The starting design was a 78-residue minibinder that laid its second and third helices across a hydrophobic, largely helical surface of its target, a permuted papain-like amidase of the YaeF/YiiX (C92) family from Bacillales.

Target sequence: MRMRRGDVVFVQGKGIISQIIRYFDEGKFSHCAIVASHDEVIEADYNTRVALRRFREDKYNIIEVIDLGLTWDQRSSVYESAMGHIGKRYDYVQLLWYMIRKVFRFEGHNRLNNPKHMICSELVFIVLDEIGVLDDLEIRERFFRGIDLTPNELYDLVCYVAKCKPSKNPDEIKI

Starting binder sequence: DRLARIVDEIERLIRRSGLSSRERRRLRMLMRLLHFIVRQVLDDDDDDEEDERELFALLRELERFIRRAIRRERRRRQ

On binder helix 2, Met29, Leu30, Leu33, Phe36 and Ile37 covered a target patch that included Ile17, Ile20, Phe24, Tyr92 and Met99. On helix 3, Leu58, Leu62 and Phe65 gathered around target Ile100. Acidic residues in and just after the connecting loop paired with target Arg49 and Arg89.

All structures and binding changes described here were computed, not measured. Each design was made from the best sequence so far, termed the parent sequence.

Design 1 combined Arg26→Leu and Leu55→His and was predicted to be severely damaging. Binder Arg26 had rested against target Tyr23 and Phe24 and hydrogen-bonded to the backbone of Lys102, while binder Leu55 had grazed target Val93 and Leu96. The variant could not be placed reliably. Losing the hydrogen bond or bringing a polar ring near hydrophobic residues may have contributed.

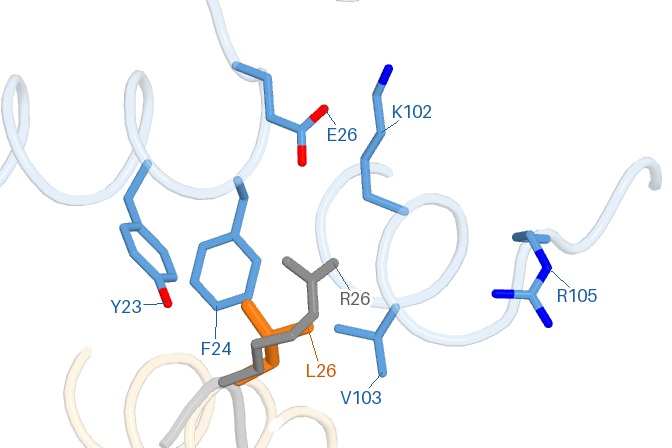
Arg26→Leu, with the old side chain in gray, the new one in orange and target residues including Tyr23, Phe24 and Lys102 in blue. The close-ups each come from a single predicted structure, whose polar contacts are dashed; only those that persist from model to model count as bonds in the text.

In design 2, Leu27→Val and Glu54→Asp were predicted to weaken binding greatly. Binder position 27 lost its faint contact with target Val103 and Phe104, and Asp54 only brushed target Val93, against which the glutamate had packed. Both side chains were shorter, although these modest contact changes did not readily explain so large an effect.

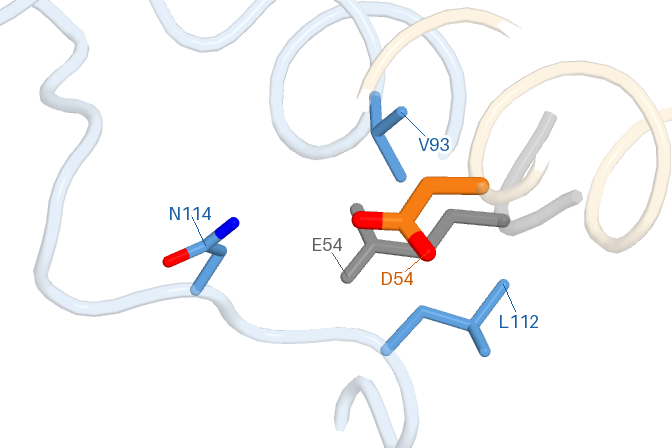
Glu54→Asp beside target Val93, Leu112 and Asn114.

Design 3 carried Gln40→Tyr and Leu59→Trp, and the predicted effect was strongly negative. Binder Gln40 had lain against target Tyr92, and binder Leu59 had just reached target Leu96. The larger rings may have crowded the interface, but no dependable binding arrangement emerged to confirm this.

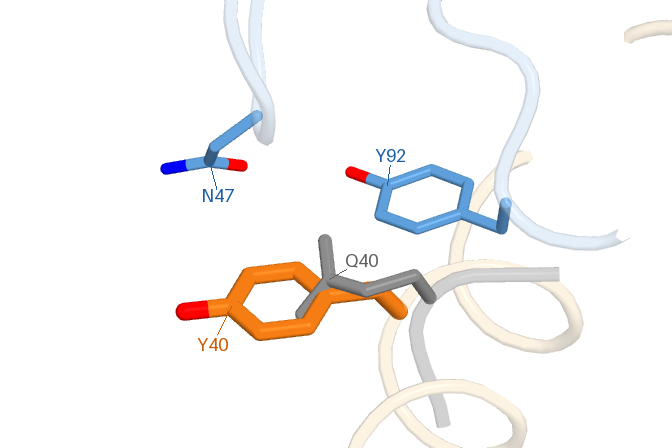
Gln40→Tyr near target Asn47 and Tyr92.

Asp46→Glu and Glu54→Thr, in design 4, were predicted to be tolerated. Binder Glu46 kept the salt bridge to target Arg49 and added a backbone hydrogen bond with Arg89. Binder Thr54 still met target Val93 and also reached Leu112, suggesting that position 54 did not need a charge. With no clear gain, neither mutation was retained.

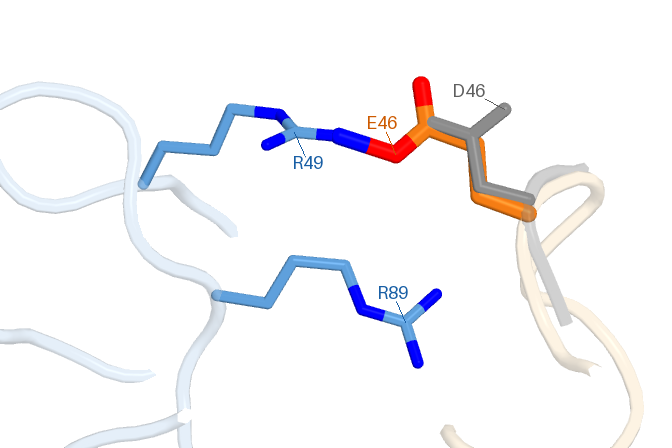
Asp46→Glu with target Arg49 and Arg89.

Design 5 paired Leu33→Asn with Asp51→Tyr and was predicted to weaken binding sharply. Binder Leu33 had nestled among target Ile17, Ile20, Leu95 and Met99, and binder Asp51 had formed a salt bridge with target Arg89. The variant's position on the target was uncertain. Burying an amide without hydrogen-bond partners and removing a charge pair were both plausible costs.

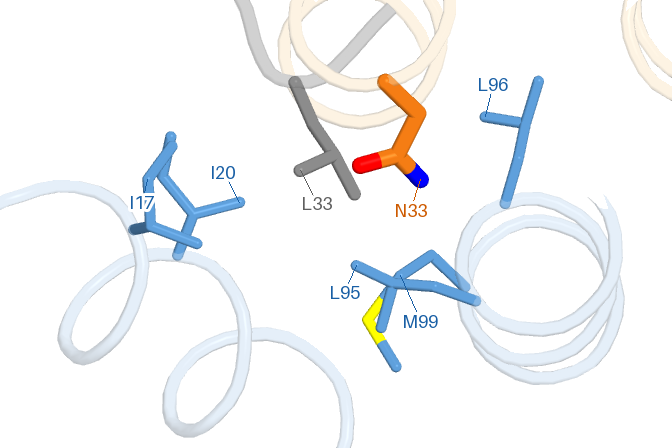
Leu33→Asn, overlaid on the parent's pose, among target Ile17, Ile20, Leu95 and Met99.

For design 6, Leu30→Ile with Ala57→Ile, the predicted effect was negative. Binder Ile30 kept the same target partners, Phe24, Met99, Ile100 and Val103, and binder Ile57 pressed more fully against target Leu112. However, binder Arg32 and Leu33 parted from target Ile16 and Ile17, respectively. Branching near the backbone at position 30 may have shifted helix 2, though the added bulk at 57 could also have been responsible.

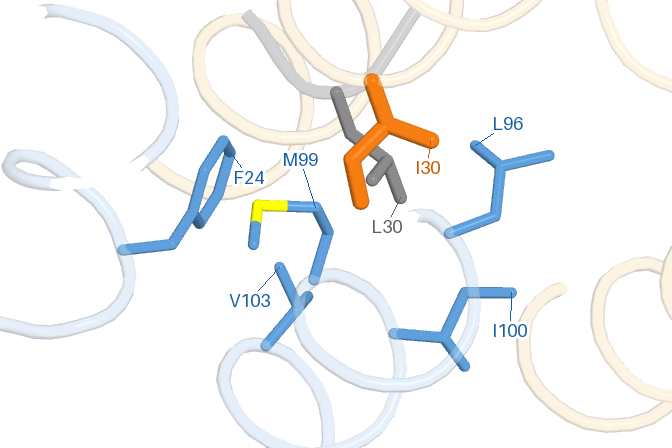
Leu30→Ile among target Phe24, Met99, Ile100 and Val103.

Design 7 introduced Phe36→Trp, which was predicted to strengthen binding. The tryptophan preserved contact with target Ile17 and Tyr46 and extended to Tyr92, so its broader ring probably filled this aromatic site better. Nearby, binder Leu34 gained target Leu96, while binder Leu33 lost target Leu95. This design became the parent sequence.

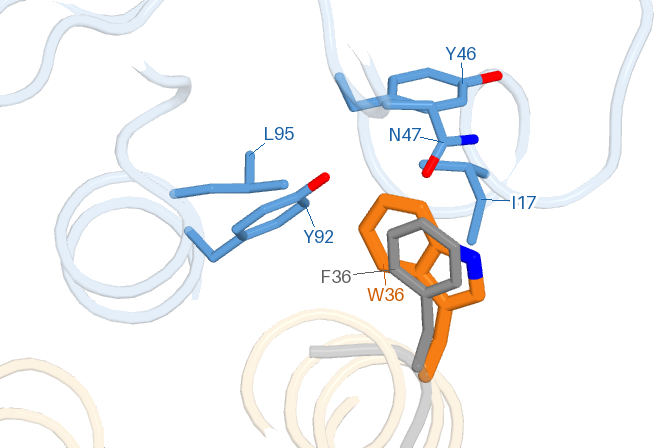
Phe36→Trp with target Ile17, Tyr46 and Tyr92.

Asp51→Glu and Ile66→Ser, in design 8, were predicted to be highly damaging. Binder position 51 exchanged its salt bridge to target Arg89 for contact with His117. Position 66 stayed at the fringe of target Phe104. Serine might have destabilized the binder's own helical packing, but the two effects could not be separated, and both mutations were dropped.

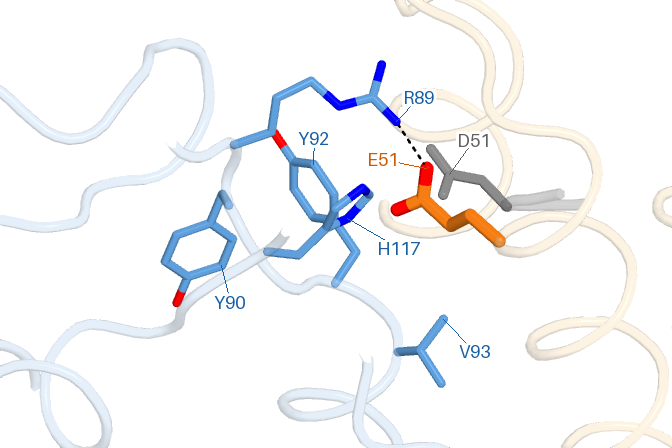
Asp51→Glu near target Arg89, Tyr90 and His117.

Design 9 combined Gln40→Lys with Asp51→Glu and was predicted to be advantageous. Binder Lys40 stayed against target Tyr92 and added a hydrogen bond to Asn47. This time binder Glu51 reached target His117 while holding the Arg89 salt bridge, and binder Asp48 also hydrogen-bonded to that histidine. Glutamate was therefore acceptable in this setting, which cast suspicion on Ser66 in design 8. Both new residues entered the parent sequence.

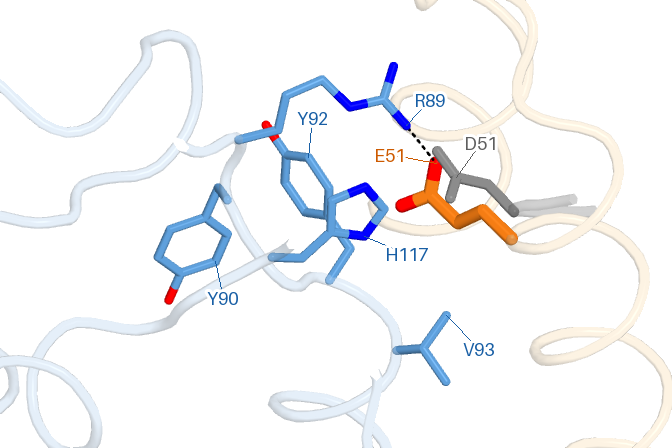
Asp51→Glu alongside target Arg89, Tyr92, Val93 and His117.

In design 10, Leu58→Ile left predicted binding essentially unchanged. The isoleucine kept target Val93, Leu96 and Trp97 and traded Ile100 for Leu112, while binder Asp48 lost its hydrogen bond to target His117. This hydrophobic patch appeared to accept either isomer, and the parent sequence kept leucine.

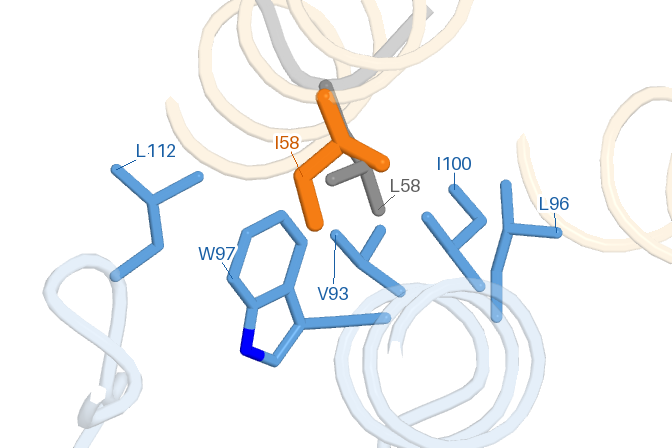
Leu58→Ile among target Val93, Leu96, Trp97, Ile100 and Leu112.

Leu30→Gln, in design 11, had a large negative predicted effect. The glutamine remained against target Phe24, Met99 and Val103 but lost Ile100. Binder Arg26 and Met29 also left target Phe24, and new contacts elsewhere did not compensate. A polar amide was probably ill suited to this nonpolar pocket, and design 6 hinted that leucine's shape mattered too.

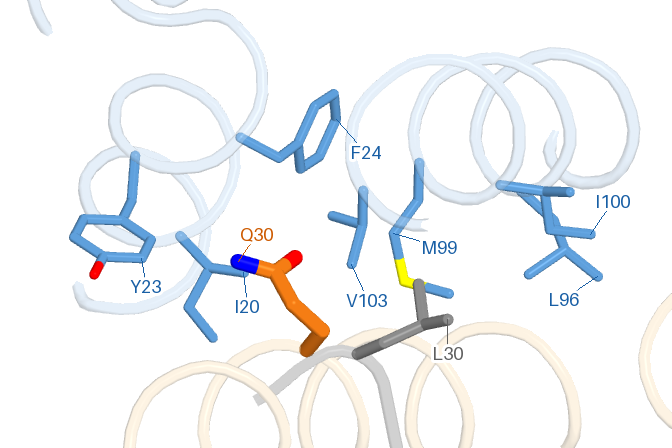
Leu30→Gln with target Phe24, Met99, Ile100 and Val103.

Design 12 carried Met29→Ile and Phe65→Lys, and the predicted effect was positive. Binder Ile29 retained target Ile20, Tyr23 and Phe24, and binder Lys65 retained target Ile100, Phe104 and Phe106, presumably through its hydrocarbon stem. Binder Leu30 no longer touched target Ile100. The contacts did not explain the gain, and neither mutation could be credited alone. Both were carried forward.

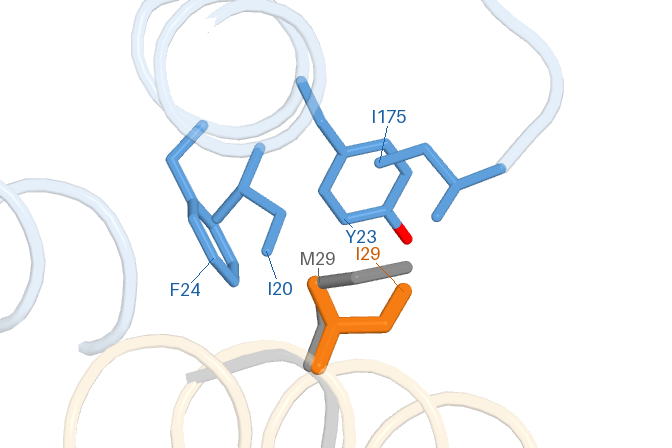
Met29→Ile beside target Ile20, Tyr23 and Phe24.

Glu50→Arg and Leu59→Ala, in design 13, were predicted to be tolerated. Binder Arg50 made fuller contact with target Asn114, whereas binder Ala59 gave up a marginal contact with target Leu96. Both positions seemed peripheral, although opposing effects could have cancelled. The parent sequence was unchanged.

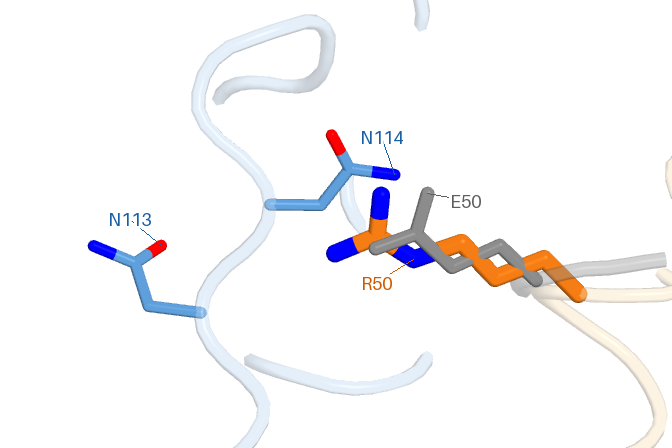
Glu50→Arg near target Asn113 and Asn114.

Design 14, with Ile37→Tyr and Leu62→Met, was predicted to weaken binding substantially. Binder Tyr37 kept target Tyr92 and Leu96 but exchanged Leu95 for Val93, and binder Met62 kept target Ile100 but lost Phe104. Binder Leu30, Arg32 and Leu33 also shed contacts, suggesting that one or both mutations had displaced helix 2.

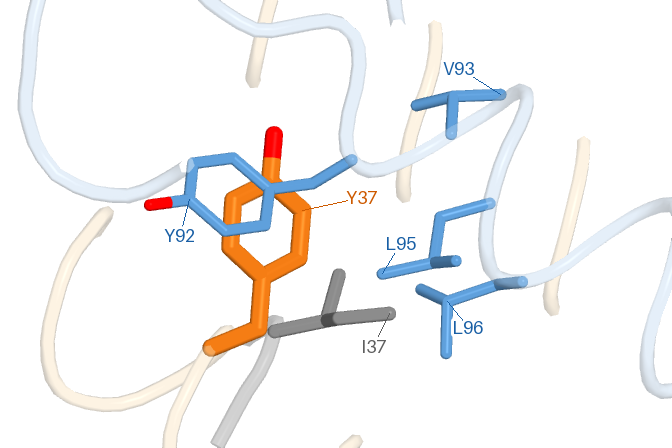
Ile37→Tyr among target Tyr92, Val93, Leu95 and Leu96.

Design 15 made the reversion Lys40→Gln, with a neutral predicted effect. The glutamine still lay against target Tyr92 but lacked the hydrogen bond to Asn47, and binder Ala57 gained target Leu112. That bond thus appeared dispensable here, and Glu51 may have mattered more in design 9. Lys40 stayed in the parent sequence.

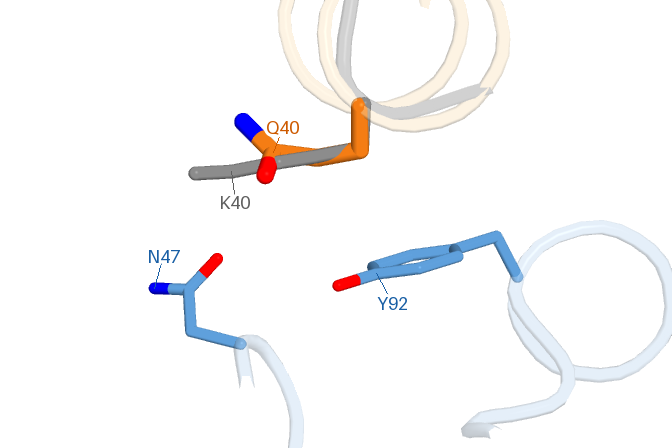
Lys40→Gln with target Asn47 and Tyr92.

In design 16, Arg32→His and Asp48→Asn were predicted to be tolerated. Binder position 32 moved from target Ile16 to Ile20, and position 48 lost both its salt bridge to target Arg89 and its hydrogen bond to His117. Neighboring acidic binder residues may have made Asp48 redundant. Neither mutation was kept.

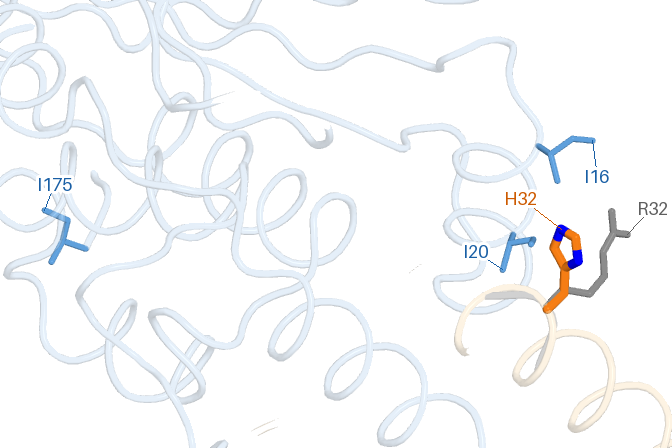
Arg32→His near target Ile16, Ile20 and Ile175.

The best sequence overall was design 12, which carried Met29→Ile, Phe36→Trp, Gln40→Lys, Asp51→Glu and Phe65→Lys. Its interface was modelled with confidence, and its predicted binding was far better than that of the starting design.

Final binder sequence: DRLARIVDEIERLIRRSGLSSRERRRLRILMRLLHWIVRKVLDDDDDDEEEERELFALLRELERKIRRAIRRERRRRQ

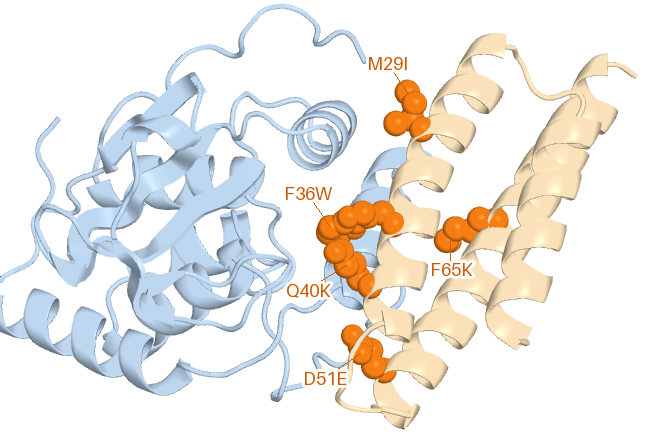
The whole final complex, with the target in pale blue, the binder in pale orange and side chains that differ from the start as orange spheres.

Against this target, the predictions favored a closely fitted hydrophobic face on binder helix 2. Ile29, Leu30, Leu33 and Ile37 supplied aliphatic packing, and the large ring of Trp36 spanned target Ile17, Tyr46 and Tyr92. Single mutations gave the firmest support to leucine at binder position 30 and tryptophan at 36. On helix 3, leucine or isoleucine at 58, leucine at 62 and a long side chain such as lysine at 65 covered the area around target Trp97, Ile100 and Phe104. The favored designs also kept acidic residues facing target Arg49 and Arg89, although the polar bonds from binder positions 40 and 48 each appeared expendable.

The predictions argued most directly against a polar residue at binder position 30. Paired mutations, where the cause was less certain, also disfavored polar replacements at 33, 55 and 66, bulky aromatics at 37, 40 and 59, isoleucine at 30, shortening 27 and 54 together, and the loss of Arg26.